A histidine, with a ring that can both hydrogen-bond and lie flat against other side chains, marks one end of a site formed by a helix and neighbouring loops of 6,7-dimethyl-8-ribityllumazine synthase. This riboflavin-pathway enzyme, from Actinomycetota, is the target for an 89-residue minibinder. All structures and binding effects here are computed, so experiments might show something different.

Target sequence: MSNQRIPEIKIGKIKKSTRIAVITAIWNQDLTDHMLNQCNLTLADHGIKPTSIRVSGSFELIAAAKAAINKKFDAVIALGVVLKGETPHFDYVCQAVTNGLTQIAAETGKPIGFGVLTCDNHAQAKARAGFPGSIEDKGRDTAMAVLNSLIEHKKLG

Starting binder: SDLSVEELEEAIRRLRRFKSQLPNPDYKEEYKYVKSLVERTNNELIIYYARQILGPIFMDGGPKAAEPIRKYLDILIKVVEKYRREKAQ

The two are predicted to dock like this:
């Protein structure tokens, strides 16, 4: 199993009026609540107060992300956890969420943060959810990536 | 650099005052102070728990955030006290 993290980059300044939607799955709520908290802390560091909504599971992130884009949000952060042991459809859910969010990003050119942990079990996901001692902080890293994309996309003119 | 034993002692007193004023402290001043604490230390646990306080102040502000803040402030004070004792040895 790879122990990869998103590289640390220095983010420029972002307008406080930037509209970011954070959409968080309820399934595996102990983990997704913490990921949301880490995401919020990261956004707060940059003066952003997001619009936050909850959906039942990771599959529901797709439609909510599209709805946020239709409401003219500048970016979306999608947060979820899918555990192999919880569903016989693990591979299909992971593929569907990835394909759906990728398609929205490609069609719109807007940053769509893929903050979905897909793991074998709860312990692996918890290790990546940003608790003290974690090997990764998925909520923080996803928020950082979206903020960087928002800033860098402006350089395209 | 990192906080000295004296600065940790001051932080303990300052954080206890913050706690005593809940639910109605000056949230702007407390935000500035707790943020400065995060910026002045290398202690990962102090940083972690201080940030758990900063979030609710920023997102909710005012008395509605007081109970989550009290919880994390209790933990933060204990973490700072432990670090001070460790540095004093």

Each design makes substitutions in the template, meaning the best binder so far, and is compared with it.

## Design 1: M59D

Q: Met59, on the binder's third helix, rests against the target's Asn40, Lys49 and Pro50 and hydrogen-bonds to the Lys49 backbone. What does M59D do?

A: It is predicted to impair binding, and the starting binder remains the template. The variant cannot be placed reliably on the target. Despite the nearby lysine, a short, charged aspartate is probably a poor replacement for methionine's long nonpolar surface.

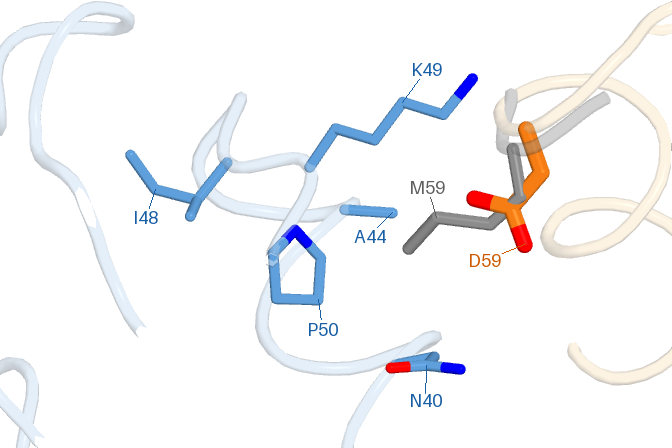
M59D near target Asn40, Lys49 and Pro50, with the old side chain gray, the new one orange and target residues blue. Here and below, any dashes link polar atoms that lie close in one sampled model; some don't hold up in repeat predictions, and the text doesn't count them.

## Design 2: R51G/Q52H

Q: On the same helix, Arg51 touches target Leu41 and forms a salt bridge with Asp45, while Gln52 hydrogen-bonds to target Asn37 and Gln38. How does R51G/Q52H fare?

A: Predicted affinity increases greatly, and this becomes the template. Gly51 makes a backbone hydrogen bond with target Asn37, while His52 lies against target His34 and Asn37 and hydrogen-bonds to His34.

The binder also shifts. Its Lys35 takes over the salt bridge to target Asp45, and its Glu44 reaches target Pro132 and Gly133. Binder Tyr48 loses its hydrogen bond to target His34, Phe58 leaves target Gly47, and the Met59 side chain leaves target Lys49. Removing the arginine may let the helix settle into a better position, but neither substitution can take the credit alone.

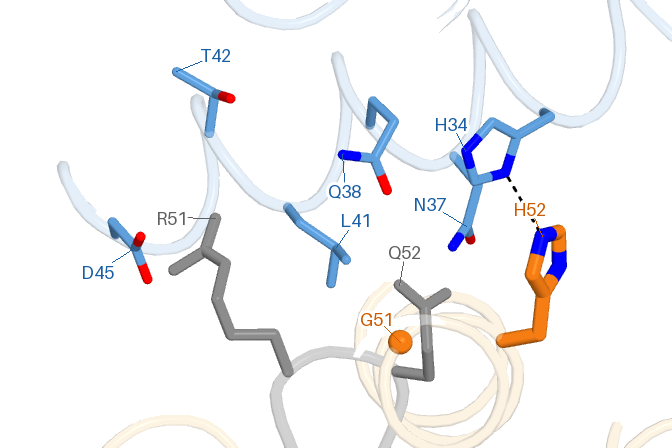
R51G/Q52H with target His34, Asn37, Gln38, Leu41 and Asp45.

## Design 3: K35M/E44A

Q: Lys35, on the binder's second helix, pairs with target Asp45. Glu44, on the third, touches target Pro132 and hydrogen-bonds to the Gly133 backbone. What follows from K35M/E44A?

A: Computed binding goes down sharply, with no dependable bound arrangement, so the template stays. Methionine cannot form a salt bridge, and alanine's side chain cannot hydrogen-bond. Either loss, or both, could be responsible.

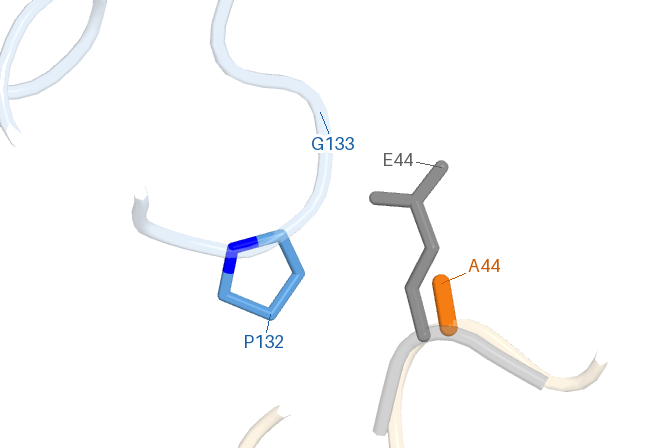
E44A from this pair, overlaid on the template's pose beside target Pro132 and Gly133.

## Design 4: E44L/H52S

Q: Binder Glu44 meets the target's Pro132–Gly133 loop, and binder His52 meets target His34 and Asn37. What is the effect of E44L/H52S?

A: The pair is computed to be highly unfavorable and is dropped. Where the variant would sit is uncertain. Leucine lacks glutamate's hydrogen-bonding group, and serine offers much less surface than a histidine ring, but this design cannot separate the two effects.

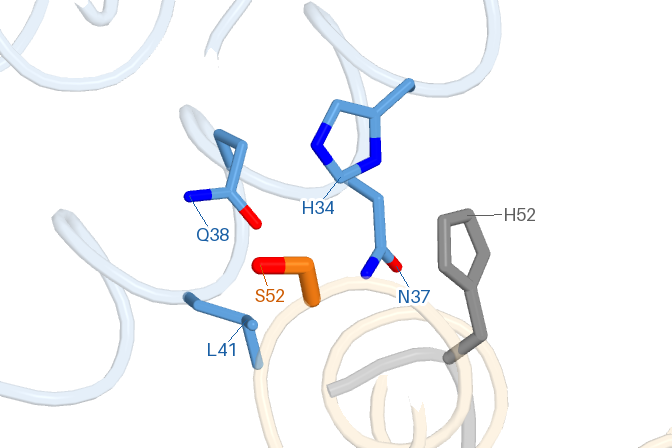
H52S from this pair, overlaid on the template's pose near target His34 and Asn37.

## Design 5: H52R

Q: Binder His52 hydrogen-bonds to target His34 and nestles against it and Asn37. How does H52R compare?

A: Predicted affinity decreases, so histidine stays. Arg52 only grazes those two target residues, and the hydrogen bond is gone. A compact ring seems to present its polar atoms here better than a long, flexible, charged chain does.

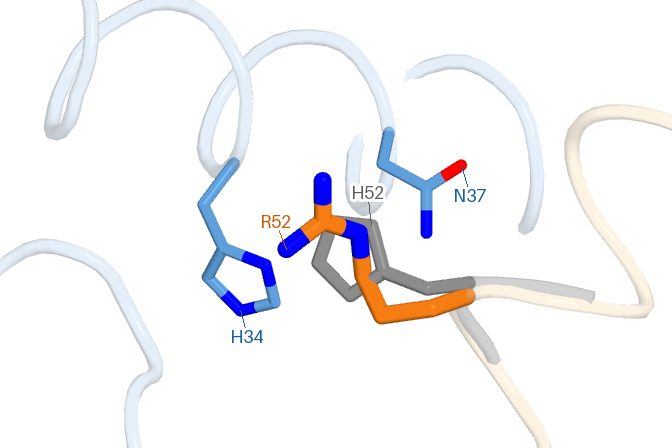
H52R beside target His34 and Asn37.

## Design 6: F58N

Q: Phe58, farther along the binder's third helix, lies against target Ala44, Ile48 and Lys49. What happens with F58N?

A: The substitution is predicted to impair binding severely and is not kept. No trustworthy complex emerges. Alanine, isoleucine and the stem of lysine offer a largely nonpolar surface, which a small, polar asparagine probably covers much less well than an aromatic ring.

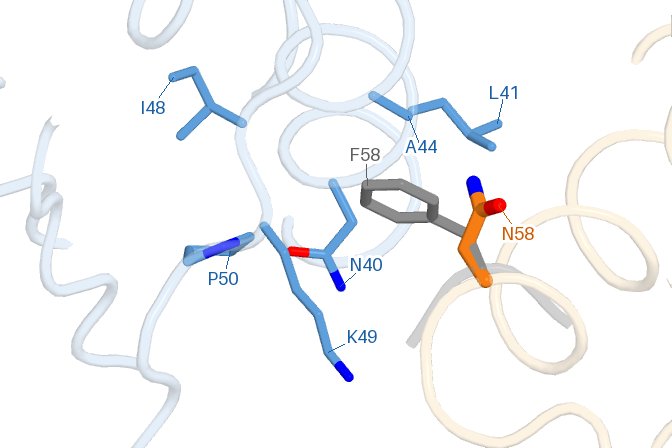
F58N overlaid on the template's pose, with target Ala44, Ile48 and Lys49.

## Design 7: G55Y

Q: Gly55, in the binder's third helix, makes only slight contact with target Asn37 and Leu41. What does G55Y bring?

A: Computed binding goes down steeply, and glycine is retained. The variant has no well-defined position on the target. Light contact need not mean spare room: the two helices may pass so closely here that an added side chain pushes them apart.

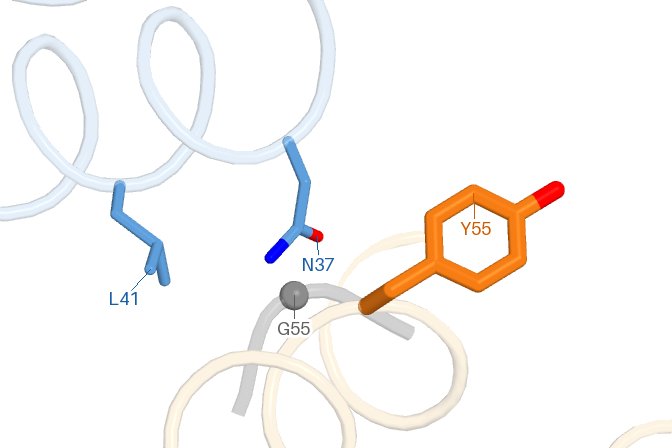
G55Y overlaid on the template's pose, facing target Asn37 and Leu41.

## Design 8: E44W

Q: Binder Glu44 sits against target Pro132 and hydrogen-bonds to the Gly133 backbone. How does E44W change the prediction?

A: Predicted affinity decreases greatly, leaving the template as it is. Trp44 still touches Pro132 and also reaches Ser2 and Asn3 near the target's N-terminus, but the bond to Gly133 is lost. Extra surface against a possibly mobile chain end apparently does not replace that polar contact.

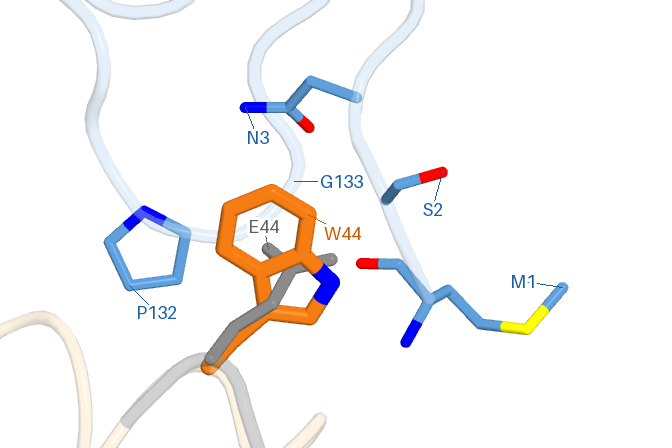
E44W with target Ser2, Asn3, Pro132 and Gly133.

## Design 9: M59A

Q: In the present template, Met59 touches target Asn40 and Pro50 and hydrogen-bonds to the Lys49 backbone. What comes of M59A?

A: It is computed to be strongly unfavorable and is discarded. The model finds no convincing placement. Alanine suits a helix and keeps the same backbone, so the likely cost is losing methionine's reach toward the target's Asn40 and Pro50.

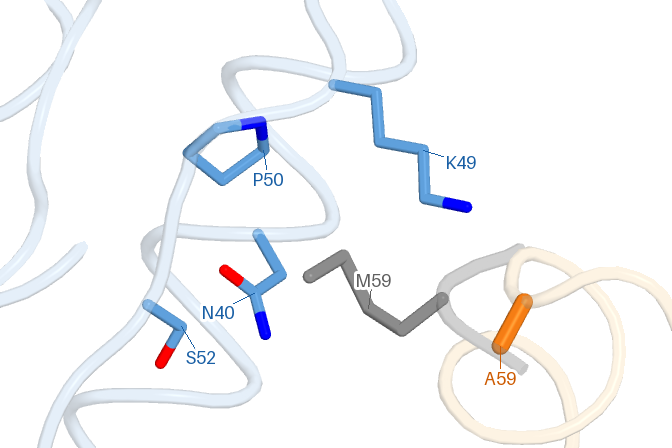
M59A overlaid on the template's pose near target Asn40, Lys49 and Pro50.

## Design 10: H52M/G55T

Q: Binder His52 engages target His34 and Asn37, while Gly55, a turn away, skims target Asn37 and Leu41. What is the result of H52M/G55T?

A: Computed binding goes down markedly, and neither substitution is carried forward. The bound arrangement is left in doubt. Methionine lacks histidine's hydrogen-bonding ring, and branched threonine may crowd the target helix. Both explanations fit earlier designs, but their shares are unknown.

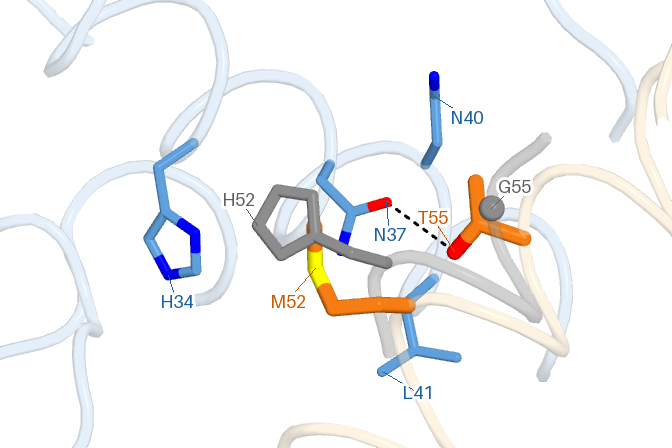
H52M/G55T with target His34, Asn37, Asn40 and Leu41.

## Design 11: Y48M

Q: Tyr48, on the binder's third helix, now leans on target His34, Phe131 and Pro132. How does Y48M perform?

A: This is predicted to impair binding, so tyrosine remains. Met48 touches the same residues, and the contacts alone do not explain the difference. A flat, rigid ring may fit among these cyclic side chains better than a flexible chain.

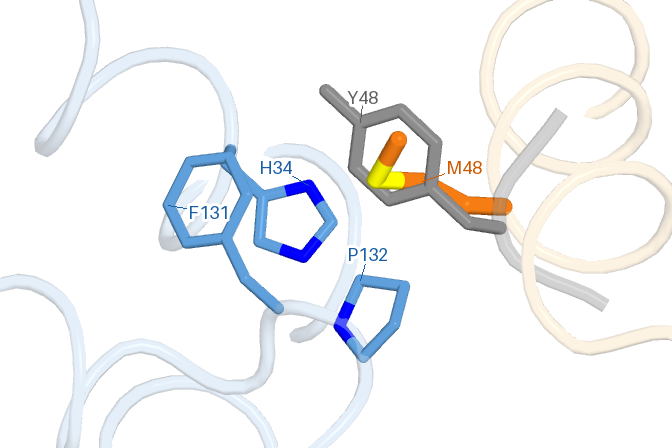
Y48M among target His34, Phe131 and Pro132.

## Design 12: E44L

Q: Binder Glu44 contacts target Pro132 and the Gly133 backbone. What does E44L do when His52 is left in place?

A: Predicted affinity decreases sharply, and the template is unchanged. The variant cannot be positioned with confidence. E44L alone is therefore enough for a large loss, which leaves the effect of H52S in design 4 unresolved. Alanine, tryptophan and leucine all lack glutamate's carboxylate, suggesting that its hydrogen bond matters more than nonpolar contact with the proline.

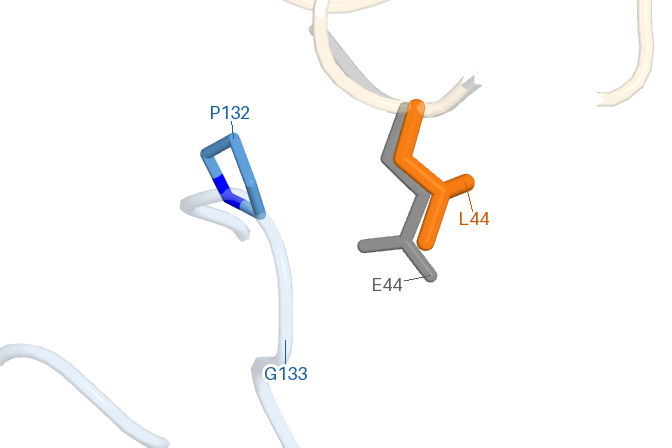
E44L overlaid on the template's pose beside target Pro132 and Gly133.

## Design 13: M59I

Q: Binder Met59 reaches target Asn40 and Pro50 and bonds to the Lys49 backbone. What is the effect of M59I?

A: The change is computed to be very unfavorable, and methionine stays. No reliable binding geometry is found. Isoleucine is nonpolar and similar in volume, but it is shorter and branches near the backbone. Together with aspartate and alanine, it suggests that this spot needs length and flexibility as well as nonpolar character.

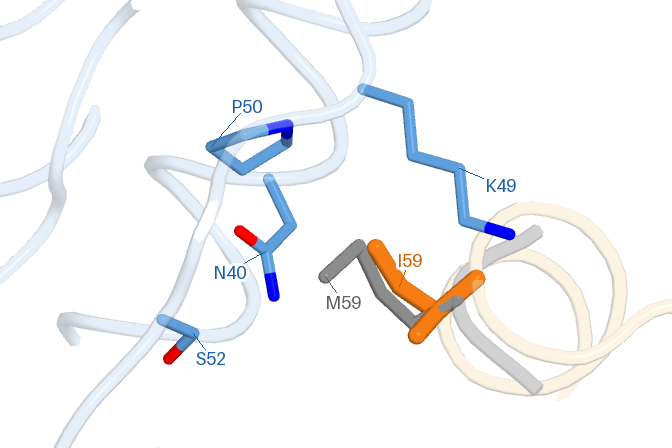
M59I overlaid on the template's pose near target Asn40, Lys49 and Pro50.

## Design 14: F58Y

Q: The ring of binder Phe58 covers target Ala44, Ile48 and Lys49. What happens with F58Y?

A: It is predicted to improve binding and becomes the template. Tyr58 keeps those contacts and adds a hydrogen bond to the backbone of target Ile48, presumably through its hydroxyl. Unlike asparagine, tyrosine supplies a polar group while preserving the ring, which likely explains the gain.

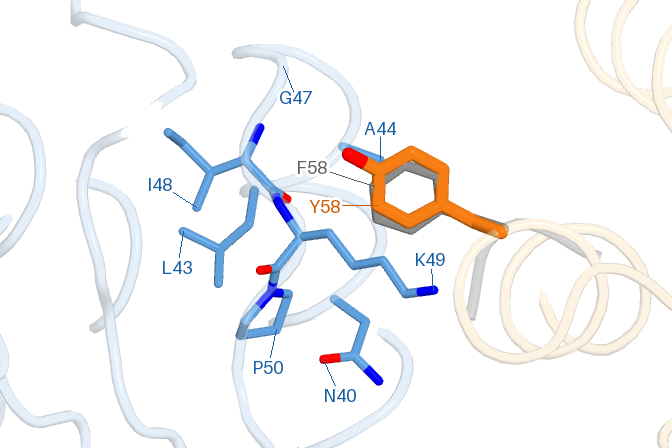
F58Y with target Ala44, Gly47, Ile48 and Lys49.

## Design 15: G51K

Q: Binder Gly51 makes a backbone hydrogen bond with target Asn37. How does G51K fare?

A: Computed binding goes down substantially, so glycine is kept. Lys51 preserves the bond and adds contact with target Leu41, so the contacts do not account for the loss. A long, positive side chain, like the original arginine, may hinder close seating of the helix.

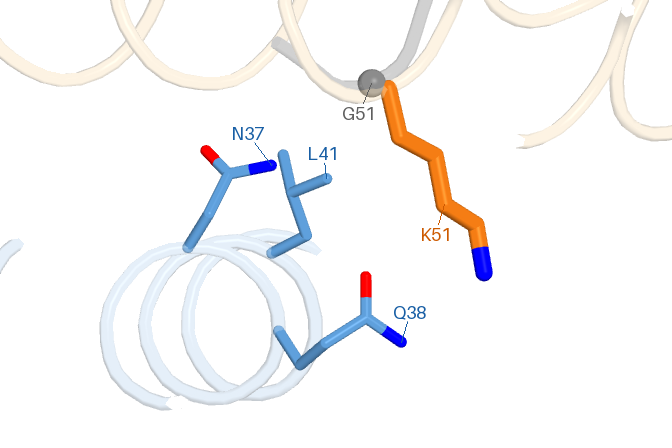
G51K near target Asn37, Gln38 and Leu41.

## What this target wants

The best binder is design 14, which carries R51G/Q52H/F58Y. Its predicted affinity is far above that of the start, and its interface is modelled with confidence.

Final binder: SDLSVEELEEAIRRLRRFKSQLPNPDYKEEYKYVKSLVERTNNELIIYYAGHILGPIYMDGGPKAAEPIRKYLDILIKVVEKYRREKAQ

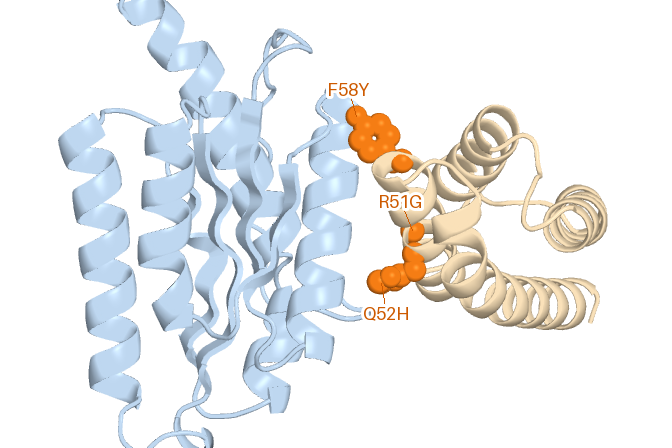
The whole final complex, with the target pale blue, the binder pale orange and the side chains that differ from the start as orange spheres.

The predictions favor an interface carried by the binder's third helix. At one end, Glu44 hydrogen-bonds to the target's Gly133 backbone, and an aromatic Tyr48 sits among target His34, Phe131 and Pro132. In the middle, glycines at 51 and 55 appear to allow a close approach, while His52 offers a compact hydrogen-bonding ring to target His34. At the other end, Tyr58 combines nonpolar contact with a bond to the target's Ile48 backbone, and a long, unbranched Met59 reaches target Asn40 and Pro50. Binder Lys35 adds a salt bridge to target Asp45, though its contribution is never tested alone.

The predictions argue against nonpolar replacements at binder position 44, added bulk at 51 or 55, giving up the rings at 48, 52 or 58, and shorter or branched side chains at 59.